# Side-chain swaps in a minibinder against a DUF3782 protein

The target was a bacterial DUF3782 domain-containing protein, or possibly one domain of it. Its binding site comprised largely hydrophobic strands, bordered by a helix and by loops bearing several charged residues.

Target sequence: MVRPAAVRLFREQGIDVHEVHRSVEASRDSDDIEIDLLVVNSTDVVAVECKSLLSIDDVNQHLTSLNKLKKMLPTYAEKKVMGAVAAMVIPDHVGRYAYKQGLFVIAQSGDHLLIRNDAKFQPKIW

The binder was a 65-residue minibinder that met this site with two helices.

Starting sequence: MTEEERDKKVLEMASKGLKQAEKIYGEIAKTSPNIAHTYRLPIAIIMEVAIYDVEEEERKEKEAQ

Co-folded model of the target and the binder:
Amino acid sequence: MVRPAAVRLFREQGIDVHEVHRSVEASRDSDDIEIDLLVVNSTDVVAVECKSLLSIDDVNQHLTSLNKLKKMLPTYAEKKVMGAVAAMVIPDHVGRYAYKQGLFVIAQSGDHLLIRNDAKFQPKIW
Amino acid sequence: MTEEERDKKVLEMASKGLKQAEKIYGEIAKTSPNIAHTYRLPIAIIMEVAIYDVEEEERKEKEAQ
């Protein structure tokens, strides 16, 4: 299956990832959360929102999920929670908004994925 | 597609972003060393998104047949 091969690729690149979870959902007391990807290591978890075209509303919805992540997914309560958005197309103003909100911003450019954050970026810890 | 073909596509999609992440990590280690370790996570995110995208392309190709 593709996931064992992906774990091998991570190790070959020196990447410390323990768990990857896709389409994570939880419901609690009339509230719910859905996260497209969770990338987890021993100290950190990053919740990733994946879209074809990222909008301001998408970013705001993801921020709402991040604000309640530890409450809704208490397994991660003692980890540093960070957020990311990844999309095929990210309009400049949307990318800047996500950056200002403390999110990692990853966009497709041609056949490649590129990071929009620079060395001055400081990720928010939720 | 074969496992090797999939791995090659994933690495090609991710390669430029991985180089960016290493460069950014090096700059952060100089200016804000207390948070530098967090920039290793973009490497993992780039790889997972690349894997996700390749799997989605393969799935869509099967549906188009």

Each mutant was made from, and compared with, the current lead, meaning the best design up to that point. All structures and effects described here were predicted by computation and assessed at the interface, and none was measured.

## Thr38Val

Our model estimated that Thr38Val did not appreciably change binding. In the binder's second helix, threonine lay against target Met82, whereas valine also reached Phe104 and Pro123. A hydrogen bond from binder His37 to target Lys80 disappeared, possibly offsetting the added nonpolar contact. The starting design remained the current lead.

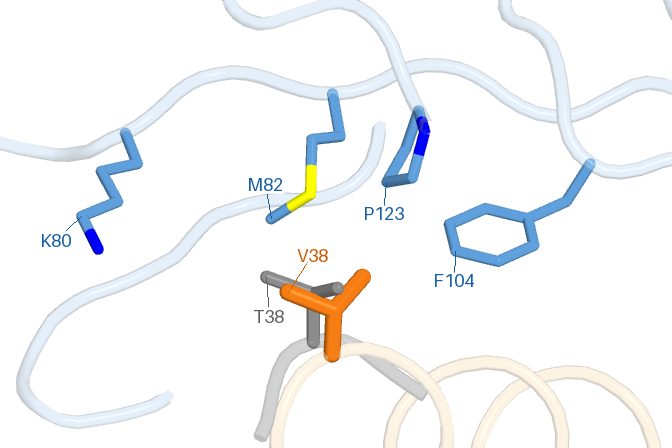
Thr38Val, with the old side chain in gray, the new one in orange, and target Lys80, Met82, Phe104 and Pro123 in blue. Only one of the repeated predictions is pictured each time, with dashes for its possible hydrogen bonds; the description keeps to bonds found in a majority of the models.

## Glu3Phe

The predicted affinity of Glu3Phe seemed much the same as that of the current lead. Early in the first helix, the glutamate had touched target Ala5 and formed a salt bridge with Arg8, while phenylalanine found no lasting partner. That salt bridge therefore appeared dispensable. The swap was not kept.

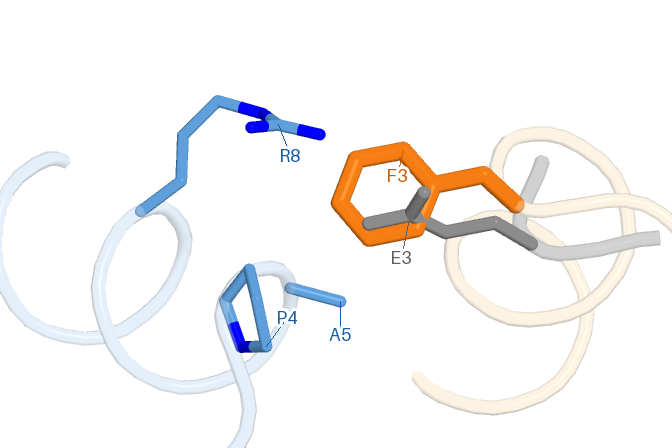
Glu3Phe beside target Pro4, Ala5 and Arg8.

## Lys16Asn + Glu55Phe

The takeaway for Lys16Asn + Glu55Phe was that modelled binding deteriorated. Binder Lys16, in the first helix, had rested on target His112, and binder Glu55, in the second, had paired with target Arg22. The mutant could not be placed reliably and was set aside. Losing the charge pair may have mattered, but neither swap was tested alone.

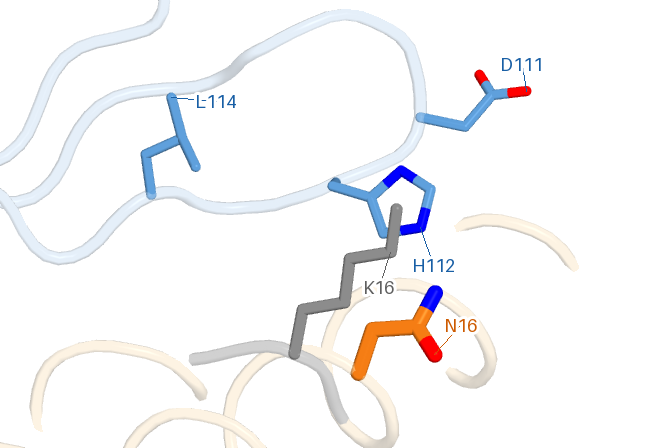
Lys16Asn with target Asp111, His112 and Leu114.

## Leu41Glu + Ile43Pro

Relative to the current lead, Leu41Glu + Ile43Pro was expected to bind far worse. In the second helix, Leu41 had contacted target Asp44 and Val46, and Ile43 had met target Ile15. No dependable bound arrangement emerged, and the pair was dropped. Glutamate could have repelled Asp44, and proline, which lacks a backbone amide hydrogen, could have distorted the helix, although their shares could not be separated.

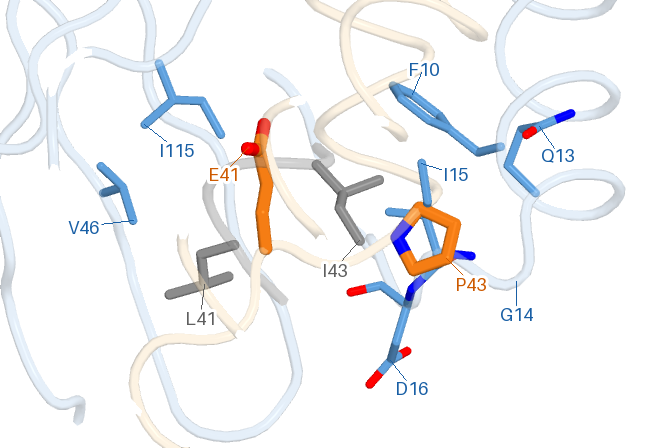
Leu41Glu + Ile43Pro laid onto the earlier design's pose, near target Phe10, Ile15, Asp16 and Val46.

## Glu48Ala

We next considered Glu48Ala, which improved predicted binding. This second-helix glutamate had leaned on target Val20, whereas alanine only grazed Phe10, Leu37 and Val39. Burying a carboxylate among nonpolar groups is costly, so the benefit plausibly came from removing the charge. Nearby, binder Ile45 shifted from target Val48 and Ile106 to Phe104. This mutant became the current lead.

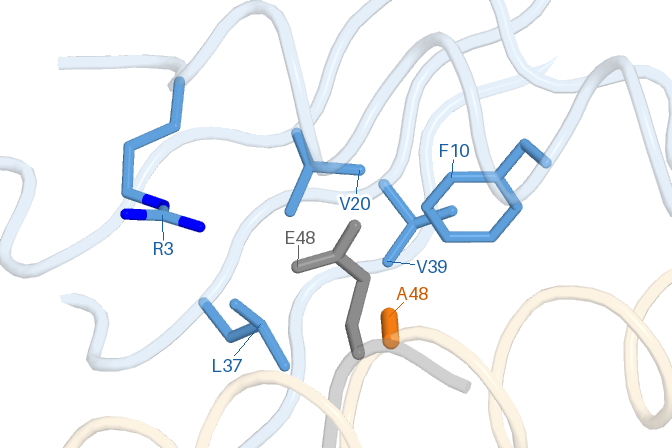
Glu48Ala among target Arg3, Phe10, Val20, Leu37 and Val39.

## Gly17Tyr

For Gly17Tyr, computed affinity fell sharply relative to the current lead. In the first helix, Gly17 had made a main-chain hydrogen bond with the backbone of target Leu113. So close an approach probably left no room for an aromatic ring, though the mutant's placement was too uncertain to confirm this. Glycine was retained.

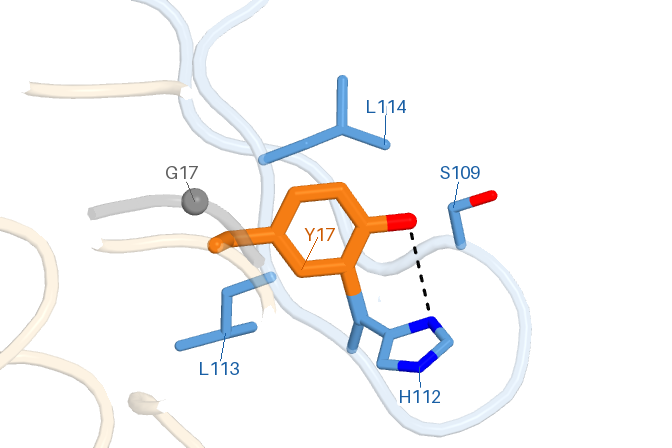
Gly17Tyr next to target Ser109, His112, Leu113 and Leu114.

## Val10Leu

Our model estimated that Val10Leu diminished binding. The first-helix valine had fitted against target Leu9, which the longer leucine hardly met, and binder Met13 lost its packing with target Leu113. The extra length may have disturbed the seating of the helix, and the swap was discarded.

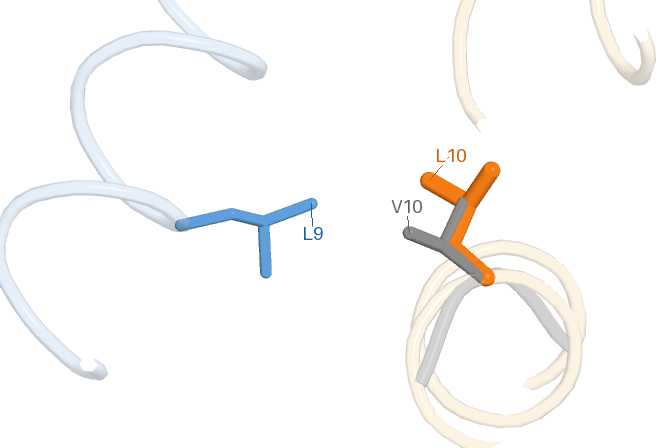
Val10Leu opposite target Leu9.

## Ile24His

Ile24His appeared to match the current lead in predicted affinity. Isoleucine, late in the first helix, had touched target Ile115 and Ala119, while histidine lay against Asp118 instead. This loop-facing position seemed able to accept a more polar residue, but the lead was unchanged.

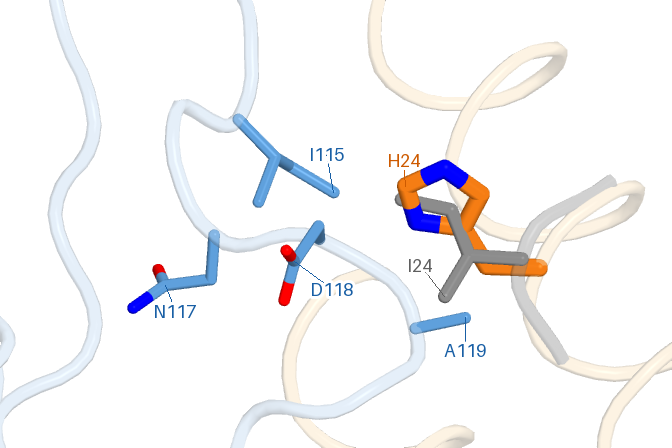
Ile24His with target Ile115, Asn117, Asp118 and Ala119.

## Ala50Ile

The result for Ala50Ile was a decline in modelled binding. Alanine in the second helix had just brushed target Leu113, and isoleucine made fuller contact with it. However, binder Met13 and Gly17 both lost their backbone hydrogen bonds to that same residue. The added bulk probably displaced the first helix from the target strand, so alanine stayed.

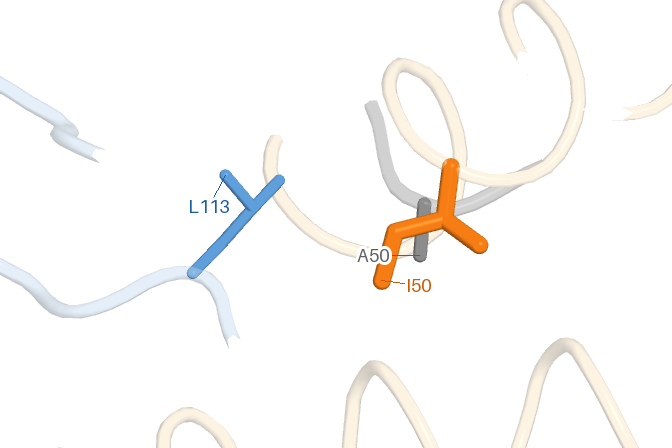
Ala50Ile facing target Leu113.

## Tyr52His

Compared with the current lead, Tyr52His was predicted to bind about equally well. From the second helix, either ring lay against target Arg22, Leu37 and Cys50, suggesting that the smaller one covered this patch adequately. The swap was not adopted.

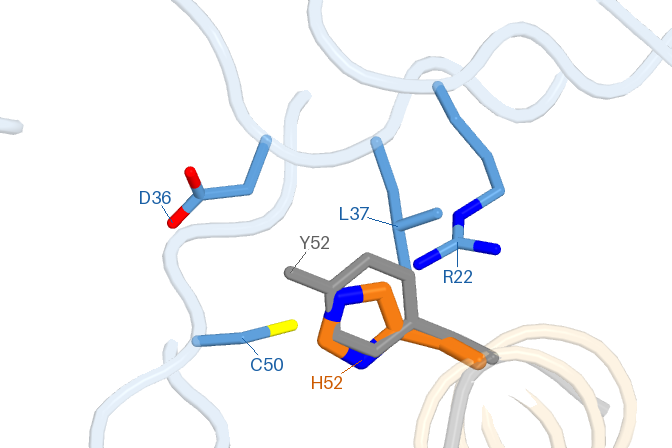
Tyr52His among target Arg22, Asp36, Leu37 and Cys50.

## Ile46Val

We then considered Ile46Val, which tended to leave computed binding alone. The shortened second-helix side chain kept its contacts with target Leu113 and Ile115 but no longer reached Ile106. Binder Ile45 took up that contact, perhaps compensating. The lead kept its isoleucine.

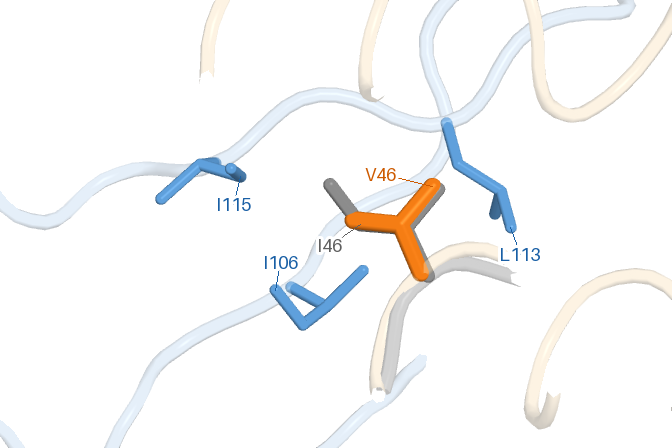
Ile46Val with target Ile106, Leu113 and Ile115.

## Glu55Asp

For Glu55Asp, predicted affinity stayed level with the current lead. Aspartate gave up packing against target Arg3 but preserved the salt bridges to both Arg3 and Arg22. Charge thus seemed more important than length here. The swap was not carried forward.

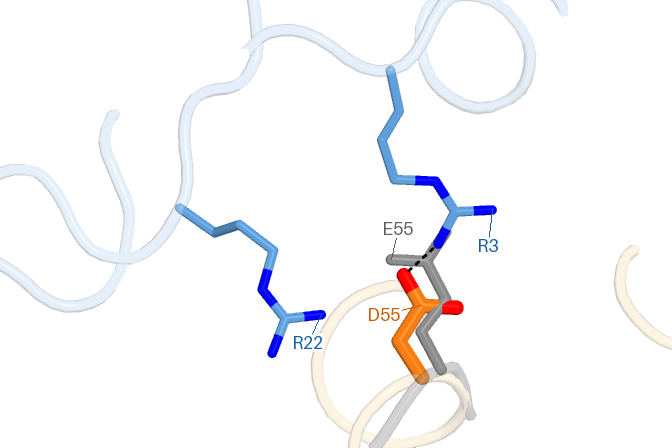
Glu55Asp with target Arg3 and Arg22.

## Val49Ser + Arg59His

By our model's estimate, Val49Ser + Arg59His weakened binding. Both positions lay in the second helix. Valine had sat against target Ala86 and Leu113, which serine only skimmed, and histidine removed a like-charge approach to target Arg22 without forming a stable contact. Placing a small polar group on a hydrophobic surface was the likelier cause, although the swaps were not separated. Neither was kept.

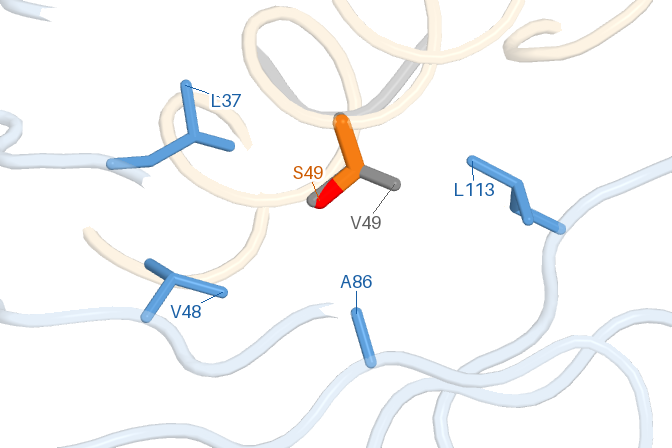
Val49Ser near target Leu37, Val48, Ala86 and Leu113.

## Ile43Arg

The predicted affinity of Ile43Arg was far higher than that of the current lead. Arginine preserved the contact with target Ile15 and added a hydrogen bond to the backbone of Gln13, as suits a long aliphatic stem ending in hydrogen-bond donors. Binder Tyr25 also gained packing with target Ile115 and hydrogen bonds to the backbones of Asn117 and Asp118, so part of the benefit may have been indirect. This mutant became the current lead.

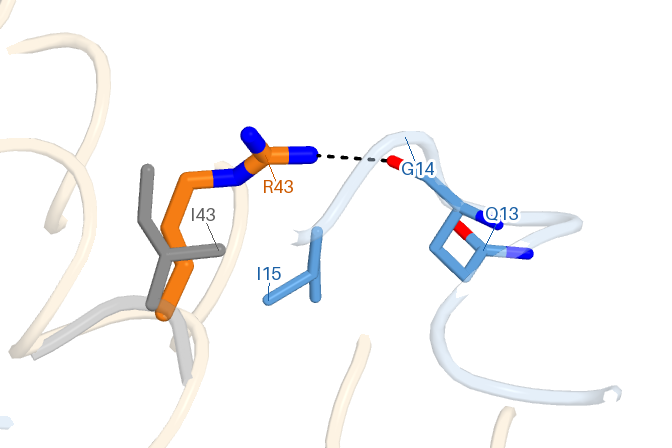
Ile43Arg beside target Gln13, Gly14 and Ile15.

## Ile28Lys

The finding for Ile28Lys was that modelled binding held steady. Near the end of the first helix, nonpolar contact with target Ala119 gave way to a hydrogen bond with its backbone. The exchange was apparently an even one, and it was not retained.

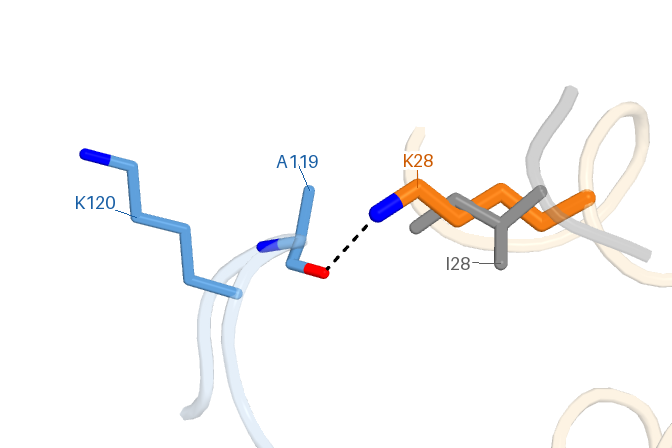
Ile28Lys with target Ala119 and Lys120.

## Pro42Ala + Asp53Ile

Relative to the current lead, Pro42Ala + Asp53Ile was expected to bind far better. The direct contacts did not explain this. Alanine only brushed target Phe104 and Ile115, where proline had been well seated, and isoleucine, like aspartate, scarcely reached target Leu113, adding just a light touch on Gln108.

Removing proline may have regularized the second helix, and removing aspartate may have spared a charge near a hydrophobic surface. Binder Met13 also gained contacts with target Asp111 and His112. Neither swap could be credited alone, and both passed into the current lead.

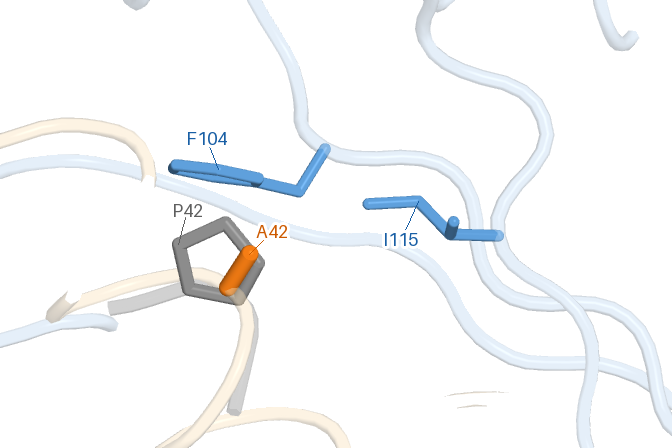
Pro42Ala with target Phe104 and Ile115.

## Leu41Met

We also considered Leu41Met, which left predicted binding essentially unaltered. Methionine met target Asp44, Met82 and Phe104 just as leucine had, consistent with their similar size and nonpolar character. Leucine remained in the lead.

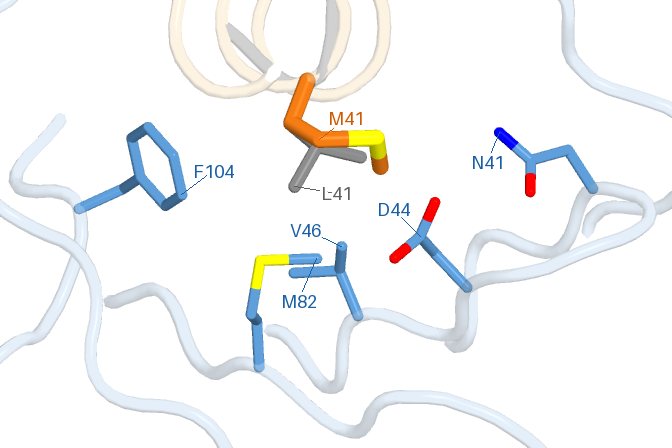
Leu41Met among target Asn41, Asp44, Val46, Met82 and Phe104.

## Leu41Arg

For Leu41Arg, computed affinity remained level with the current lead. Arginine kept leucine's packing partners, and added a salt bridge with target Asp44 and a hydrogen bond to the backbone of target Asp16. The cost of desolvating and ordering the side chain may have cancelled these gains. The swap was not taken up.

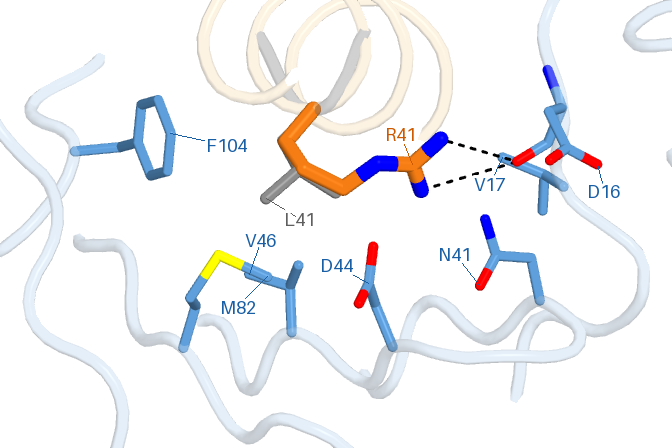
Leu41Arg with target Asp16, Asp44, Met82 and Phe104.

## Met13Leu + Leu41Met

Our model estimated that Met13Leu + Leu41Met made little difference to binding. In the first helix, Leu13 lost contact with target Asp111 but still met His112 and Leu113 and kept the backbone hydrogen bond to the latter. Binder Met41 reproduced leucine's contacts, as it had alone. Both swaps seemed tolerated, and the lead stood.

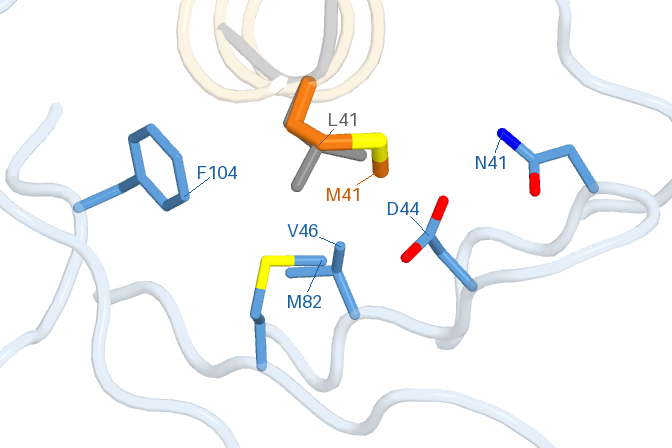
Leu41Met near target Asp44, Val46, Met82 and Phe104.

## The resulting design and the target's preferences

The best design overall carried Pro42Ala + Ile43Arg + Glu48Ala + Asp53Ile. It was predicted to bind far better than the start, and its interface was modelled with confidence. In this complex, binder Arg43 hydrogen-bonded to the backbone of target Gly14 instead of Gln13.

Final sequence: MTEEERDKKVLEMASKGLKQAEKIYGEIAKTSPNIAHTYRLARAIIMAVAIYIVEEEERKEKEAQ

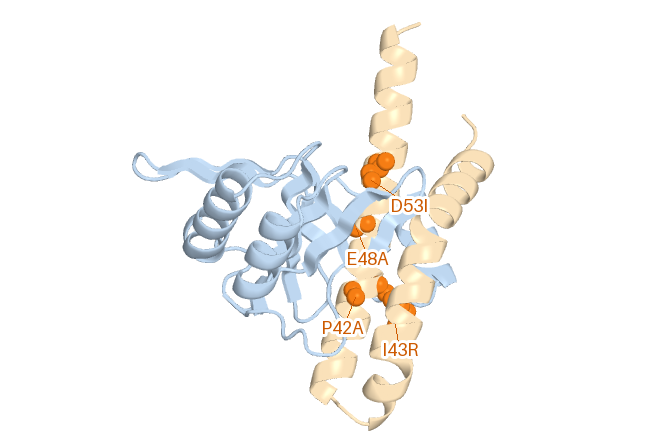
The whole final complex, with the target in pale blue, the binder in pale orange and the side chains that differ from the start as orange spheres.

The predictions favored a first helix lying close enough to target Leu113 for backbone hydrogen bonds from binder positions 13 and 17. Glycine suited position 17, methionine or leucine served at 13, and valine was preferred to leucine at 10.

On the second helix, they favored nonpolar side chains at 45 and 49 over the target's strands, alanine at 48 and 50, and arginine at 43 to reach the target backbone. Alanine at 42 and isoleucine at 53 were favored as a pair. Either acidic residue at 55 complemented target Arg3 and Arg22, tyrosine or histidine served at 52, and position 41 accepted leucine, methionine or arginine. Binder positions 3, 24, 28, 38 and 46 tolerated the one alternative tried at each.

The predictions argued against added bulk at binder positions 10, 17 and 50, and against glutamate at 48. Less certainly, because the evidence came from paired swaps, they also disfavored proline within the second helix, glutamate at 41, serine at 49, and the combined loss of Lys16 and Glu55.